Mutating a minibinder against Helicobacter RimP

The starting design is a 64-residue minibinder modelled against the ribosome maturation factor RimP from Helicobacter.

Target sequence: MISQELQERIENLIQSLGYTLYDIVFLKENQSDILRISITHADQPITLDACQMVSEALSPLLDVALSDQKSYFLEVSSPGVERILKTPRHFALSLHTRVRVRLEDKSEFEAVLLEAKEEHATFLLDDGVKQSHPYAALKKVKTILEW

Starting binder: RKKPLFAPFYKNLMQEQVMNGEYKKAIETLEELLERIKDKKEPLPIFYKKKARKMIKKLKKKLQ

Predicted structure:
């Protein structure tokens, strides 16, 4: 739900602070809306102080750009450890794990992988809705490590 | 807009420490998160506190 224009503004601000934008995701977790922004640095690991500085710098821009958005958390972090699921076997080995799904229509969601059949996978979203998608409709599926 | 919890940062750091076999450091990382959000009453921080406490218990068993 983040426009291309806003993504570029976020990326430019992060770059001006000496970091690189890795990923932006707007998602719902445990009934809360979260704007999750991950950053990297070429030479050093990302520290909490860096995430705090970037969060504080982004806040005024986001307060204006997302002024009509309901309450949400802004969470700046390092990139996570993720695996890309490409084959039905990868899906079968990842049952009951949390994944981030990008569909061919470019929409994204997070869910728990419930089933991996020969031609489709079924996902349980946080609101309790089940969605089944053929593997051909899945542009990219990545595991998200659980707590 | 709500103030950040930094829970994704702590989760990712903890996971890296576990992958490197640094279980004691991973526990300390989660304890720092718990202290930072100890007074938060929203559903999301409460959910994260439960997850962090469960993971700390699991990691302590690995140290034995």
């Amino acid at each position: 739900m983040i426009s291309q224009e806003l993504q570029e503004r976020i990326e430019n601000l992060i770059q001006s602070l000496g970091y690189t934008l890795y990923d932006i995701v707007f998602l719902k977790e445990n009934q809360s809306d979260i704007l999750r922004i991950s950053i990297t640095h070429a030479d050093q690991p990302i520290t909490l102080d860096a995430c705090q500085m970037v969060s504080e710098a982004l806040s005024p821009l986001l307060d204006v750009a997302l002024s009509d958005q309901k309450s949400y958390f802004l969470e700046v972090s390092s990139p996570g450890v993720e695996r890309i699921l490409k084959t039905p076997r990868h899906f079968a080995l990842s049952l009951h794990t949390r994944v981030r799904v990008r569909l061919e229509d470019k929409s994204e969601f997070e869910a728990v992988l419930l089933e991996a059949k020969e031609e489709h996978a079924t996902f349980l979203l946080d609101d309790g809705v089940k969605q089944s998608h053929p593997y051909a409709a899945l542009k990219k599926v990545k595991t998200i490590l659980e707590w | 807009r709500k103030k950040p919890l930094f829970a994704p940062f702590y989760k990712n750091l903890m996971q890296e420490q576990v992958m490197n076999g640094e279980y004691k450091k991973a526990i300390e990382t989660l304890e720092e998160l718990l202290e930072r959000i100890k007074d938060k009453k929203e559903p999301l921080p409460i959910f994260y506190k439960k997850k962090a406490r469960k993971m700390i218990k699991k990691l302590k068993k690995k140290l034995q």

The binder has a short N-terminal strand and three helices. The strand runs along target Y72 to E75, and binder F6, F9 and Y10 gather around target L48. Helix 1 continues past the target's S78 to V81 loop, while helix 3 lies against target E29, N30, I34 and F73. All three helices touch target W147. Every structure and outcome here is computed, with each mutation's effect inferred from a predicted complex rather than measured.

1. For N12R, predicted binding is lower than for the starting design. Binder N12 hydrogen-bonds to the backbone of target S78 and rests on G80. The longer arginine reaches the backbone of target P79 and the side of V81 instead, which seems a poorer fit to this loop.

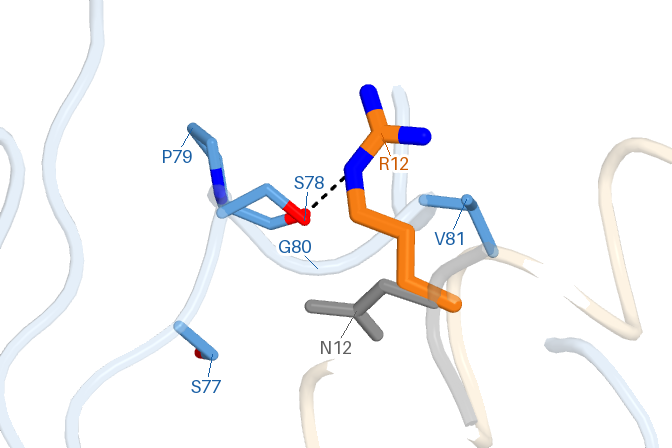
N12R beside target S78, P79, G80 and V81, with the old side chain gray, the new one orange and target residues blue. These views use one predicted model apiece and draw its polar contacts as dashes; the text goes by what most predictions agree on, which may be fewer bonds.

2. The binder carrying P8N is predicted to outperform the starting design and becomes the running best. Proline leans on target E75, whereas asparagine packs against target R36 and S77 and hydrogen-bonds to S77. Neighbouring binder A7 gains a backbone hydrogen bond to target E75. Removing the rigid proline ring may let the start of helix 1 settle against the target.

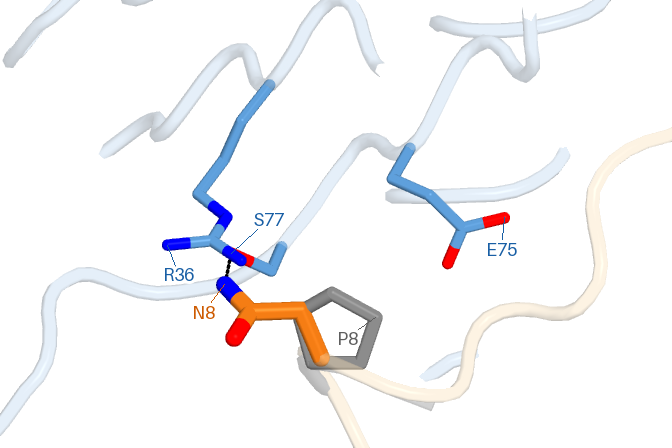
P8N with target R36, E75 and S77.

3. With F9R and E42M applied, binding is expected to be greatly reduced. Binder F9 lies among target T47, L48, C51 and S77. Arginine gives up T47 and hydrogen-bonds to target Q52 and the V76 backbone, while binder F6 loses target L48 and C51. M42 makes fuller contact with target F73. A charge in the largely nonpolar pocket is the likelier culprit, though the mutations are not separated.

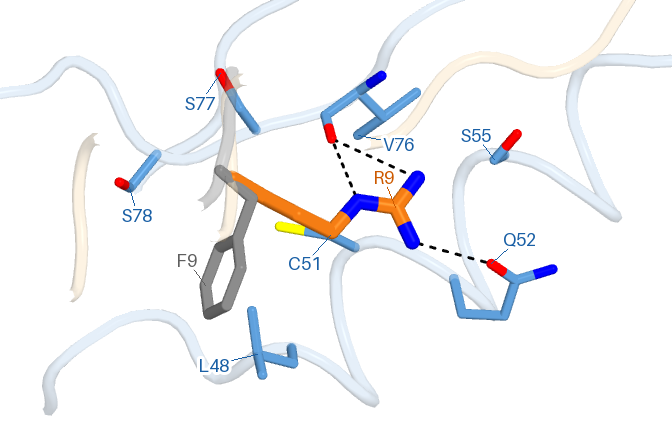
F9R among target L48, C51, Q52, V76 and S77.

4. For P4G with M14D, predicted binding is far lower. Binder P4 only grazes target S55, L74 and E75, and M14 rests on target W147. The variant cannot be placed with confidence, so its contacts offer no explanation. Glycine could loosen the strand, and aspartate could destabilize helix 1.

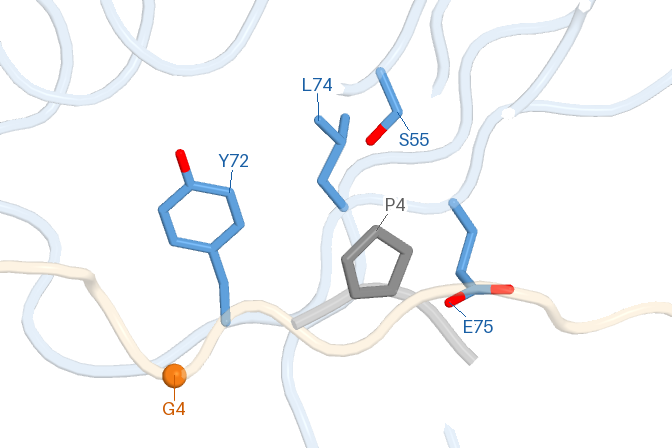
P4G near target S55, L74 and E75, with the variant laid onto the earlier design's pose.

5. The variant with R1K and K51E roughly matches the running best in predicted binding and is not kept. Binder R1 hydrogen-bonds to target S59 and forms a salt bridge with D63. K1 trades these for backbone hydrogen bonds with target S71 and Y72. Position 51 touches target W147 with either charge, suggesting that the carbon part of its side chain supplies the contact.

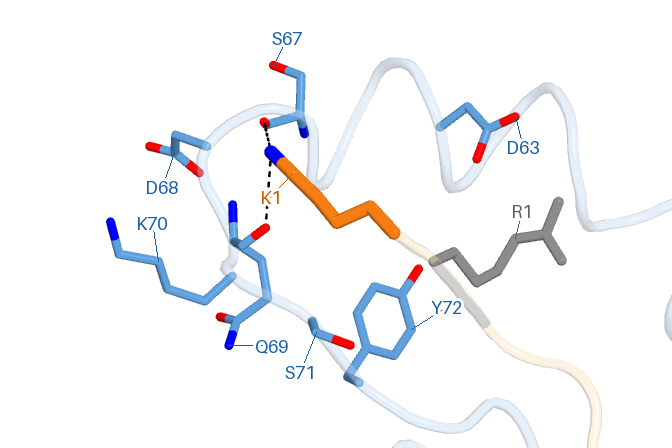
R1K near target D63, S71 and Y72.

6. With N8Y applied, binding is presumably maintained, and N8 stays. Tyrosine still packs against target R36 and S77, and its backbone hydrogen-bonds to target E75, but the bond to S77 is gone. That bond therefore seems dispensable. Both replacements for proline share this packing and supply a backbone NH, which may matter more.

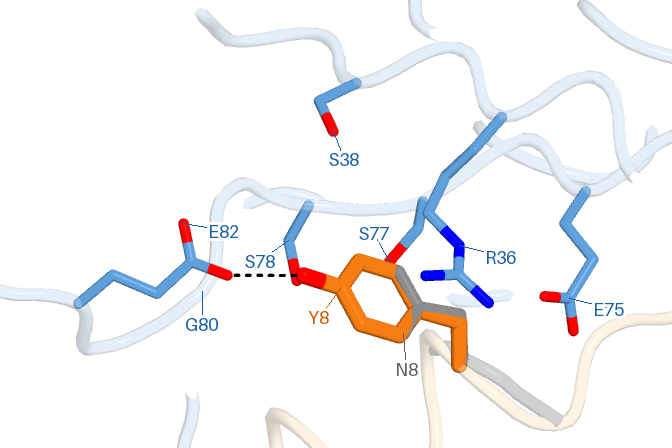
N8Y with target R36, E75 and S77.

7. For N12S, predicted binding is far lower. Serine hardly reaches the target's S78 to V81 loop, losing both the hydrogen bond to S78 and the packing on G80. With arginine also faring worse, asparagine appears to have the length that places a polar group against the S78 backbone.

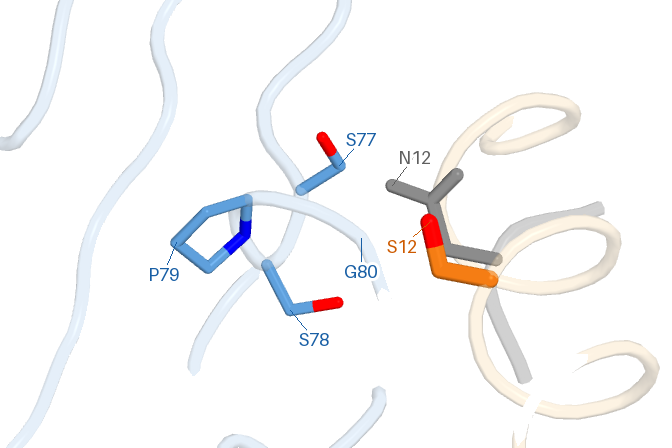
N12S facing target S78, P79 and G80.

8. The binder carrying F9P and Y10L is predicted to fall far short of the running best. P9 touches target C51, E75 and S77 but loses T47 and L48, while L10 keeps the tyrosine's contact with target L48. Proline probably underfills the pocket and may distort helix 1, although a cost from Y10L cannot be excluded.

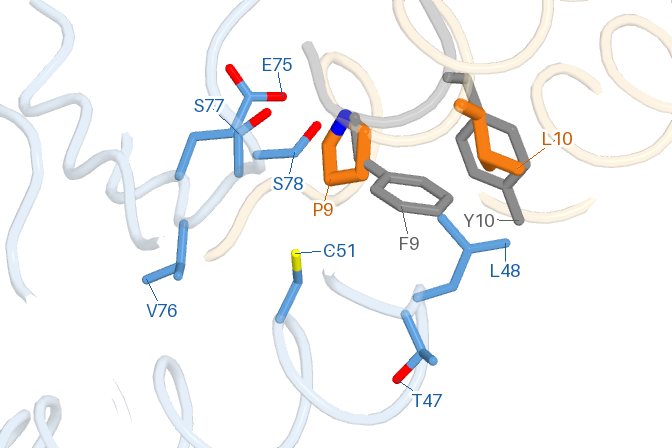
F9P and Y10L with target T47, L48, C51, E75 and S77.

9. With R1I applied, computed binding is about the same, and the mutation is not kept. Isoleucine lies against target S59, L62, D63 and Y72 without arginine's hydrogen bond or salt bridge. Nonpolar packing seems to serve equally well at this end of the chain.

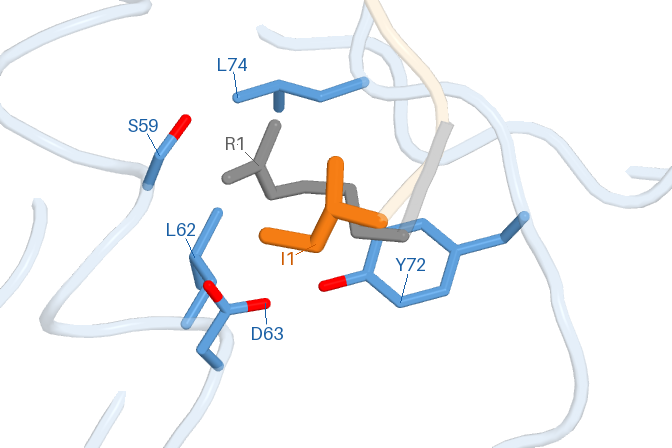
R1I with target S59, L62, D63 and Y72.

10. For A7L, predicted binding is lower. The backbone hydrogen bond to target E75 survives, but the side chain now presses on E75 instead of target W147. Binder L33 also loses W147, suggesting that the added bulk disturbs the packing around the tryptophan.

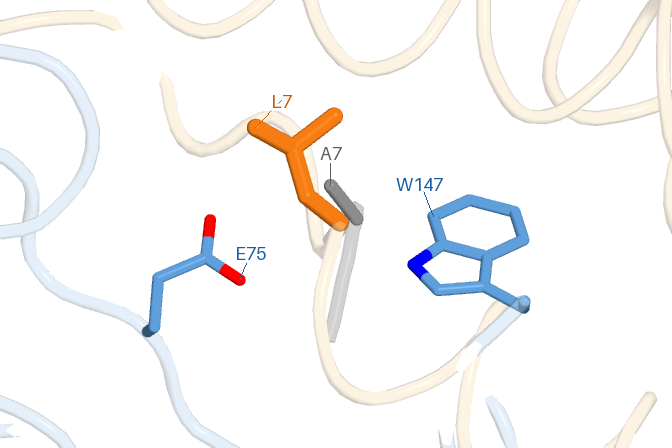
A7L with target E75 and W147.

11. The variant with F6R is predicted to bind less well than the running best. The phenyl ring covers target L48, C51, Q52 and S55, and its backbone hydrogen-bonds to target E75. Arginine retains only L48 and Q52. A flexible, charged chain is probably a poor substitute for a flat ring on this helix face.

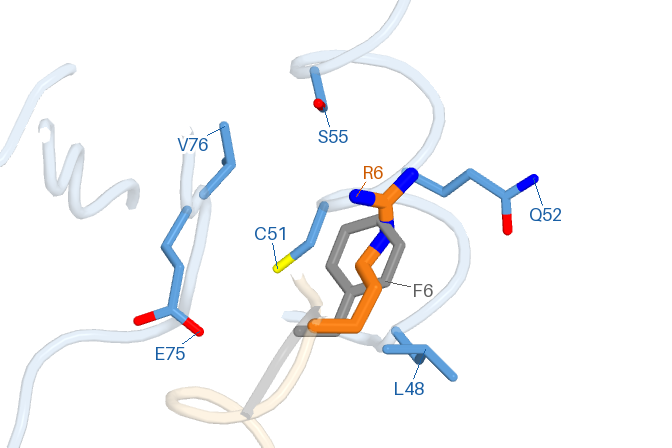
F6R against target L48, C51, Q52 and S55.

12. With L44V applied, binding is expected to drop sharply. Leucine spans target E29, S32, I34 and F73, while valine reaches only F73. Binder P43 also loses its backbone hydrogen bond to target N30, and binder Y48 its packing on target E29. The leucine's fit appears to seat this end of helix 3.

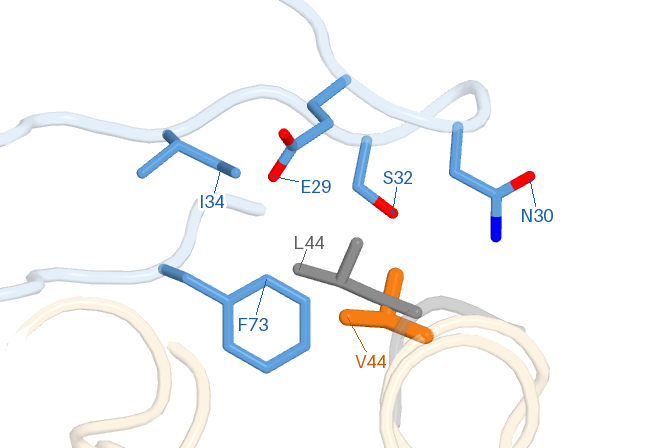
L44V with target E29, N30, S32, I34 and F73.

13. For F9N, predicted binding is lower. Asparagine keeps target L48, C51 and S77 and adds hydrogen bonds to the backbone of target V76 and S78, but loses T47. With no other mutation present, this suggests that new polar bonds do not repay the loss of the ring's broad nonpolar surface.

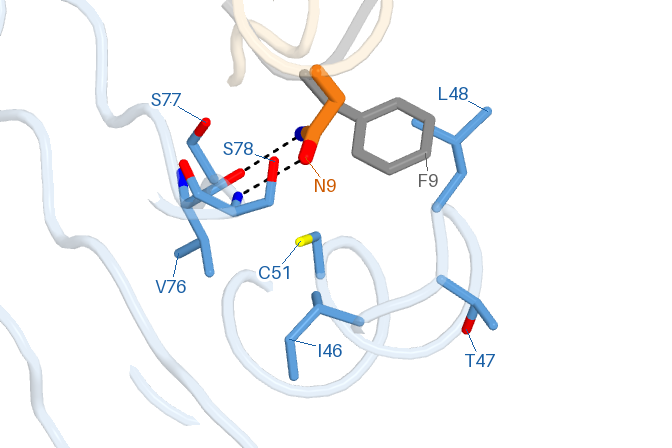
F9N among target T47, L48, C51, V76, S77 and S78.

14. The binder carrying R1S and P4I outperforms the running best in predicted binding, and both mutations are carried forward. S1 gives up arginine's contacts and pairs with the backbone of target Y72, while binder K2 now engages target S59, L74 and D63. I4 packs against target S55 and L74, which proline only brushes. Isoleucine suits a strand and is a plausible source of the gain, but neither mutation is tested alone.

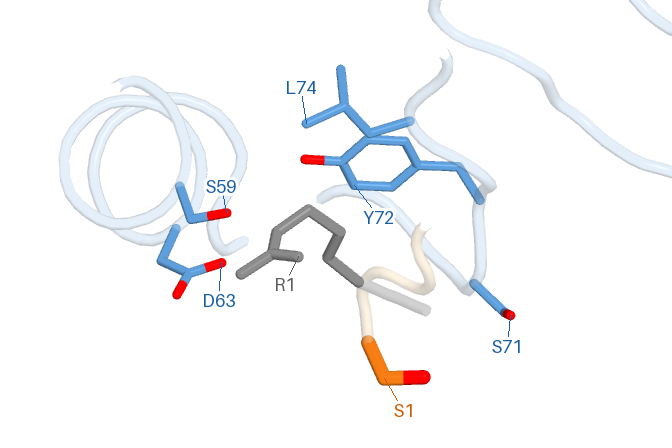
R1S near target S59, D63, Y72 and L74.

15. With K11L and L44W applied, binding is presumably much reduced. L11 removes a positive charge near target R36, but loses target W147 and finds no stable replacement. W44 keeps only target F73, losing S32 and I34 as valine does. The site may suit leucine's shape rather than sheer bulk, though either mutation could account for the loss.

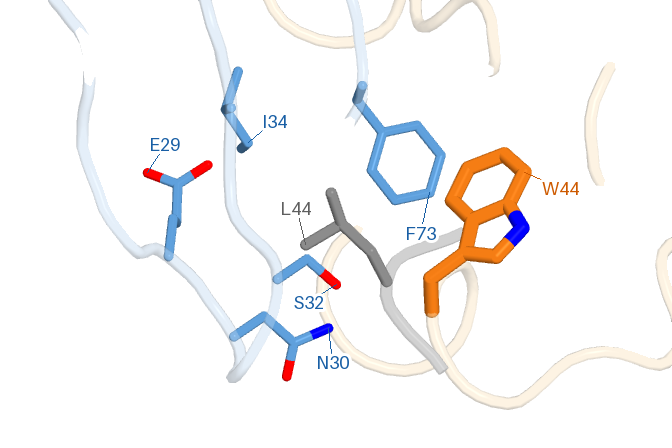
L44W with target S32, I34 and F73.

16. For F9Y, predicted binding is steady, and F9 stays. Tyrosine retains target T47, L48, C51 and S77 and adds a hydrogen bond to the L48 backbone. The ring seems to do the work, with no clear benefit from the hydroxyl.

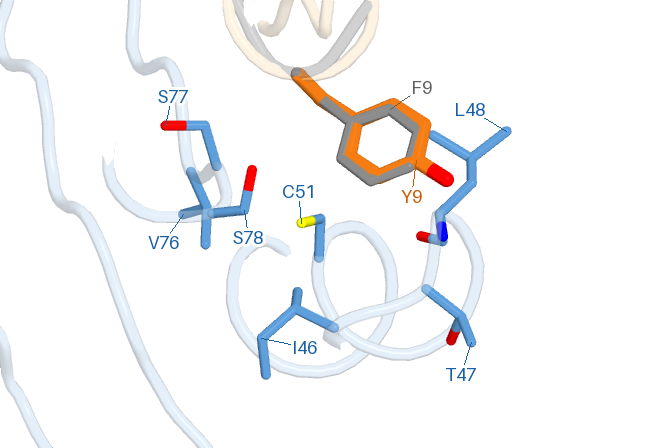
F9Y among target T47, L48, C51 and S77.

17. The variant with F9I and K11F is predicted to underperform the running best. I9 touches target I46, T47, L48 and C51 but no longer S77. F11, like L11 before it, loses target W147 and has no lasting partner. Nonpolar character alone may be insufficient at either position, but their separate costs are unknown.

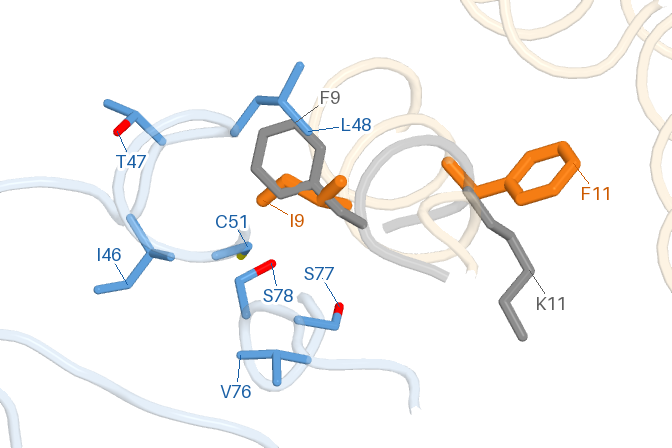
F9I, from the variant that also carries K11F, with target I46, T47, L48, C51 and S77.

18. With K3I and F6Y applied, computed binding is essentially unchanged, and neither is kept. I3 preserves the backbone pairing with target Y72 and L74 and the packing on F73. Y6 covers the same target L48, C51, Q52 and S55 as phenylalanine. The strand pairing and the aromatic ring both survive, which probably explains the tolerance.

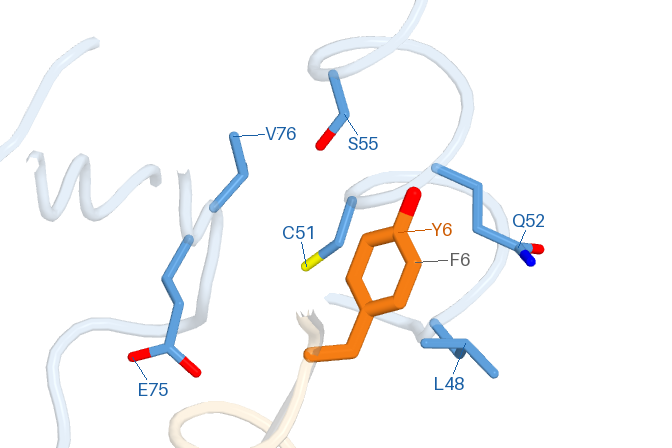
F6Y against target L48, C51, Q52 and S55.

19. For M19K, predicted binding holds steady, and M19 stays. Methionine rests on target V81, which lysine scarcely reaches. This peripheral contact appears to contribute little.

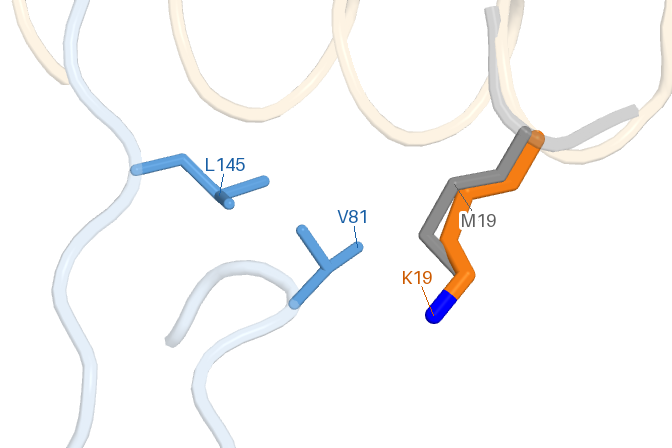
M19K near target V81 and L145.

The overall best is variant 14, carrying R1S, P4I and P8N. Its complex is modelled with confidence, and its predicted binding is far better than that of the starting design.

Final binder: SKKILFANFYKNLMQEQVMNGEYKKAIETLEELLERIKDKKEPLPIFYKKKARKMIKKLKKKLQ

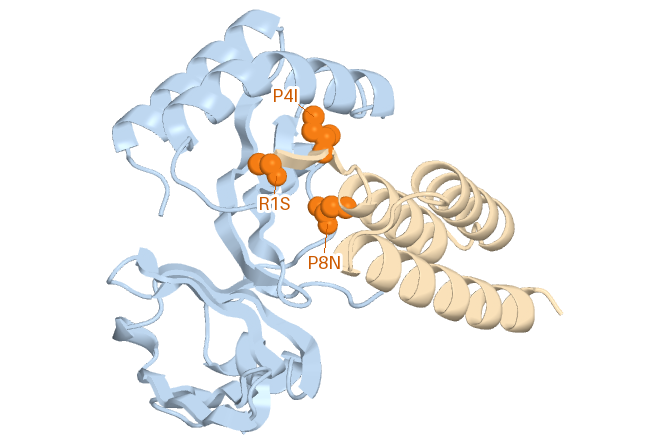
The whole final complex, with the target pale blue, the binder pale orange and side chains that differ from the start as orange spheres.

For this target, the predictions favor a binder strand paired with target Y72 and L74, followed by aromatic rings at binder positions 6 and 9 around target L48 and C51. Phenylalanine and tyrosine both appear to serve, while arginine at 6 and asparagine at 9 fare worse. They also favor asparagine at 12 for the backbone of target S78, and leucine at 44 to span target S32, I34 and F73. The substitutions tried at these two positions, longer or shorter, are best avoided.

Around these anchors, the predictions prefer small alanine to leucine at 7, and asparagine or tyrosine to proline at 8, beside target R36 and S77. Isoleucine at 4 against target L74, and keeping K11 against target W147, are supported only by paired mutations. Binder positions 1, 3, 19 and 51 look tolerant. Throughout, an added hydrogen bond is not expected to make up for a side chain that no longer fits its site.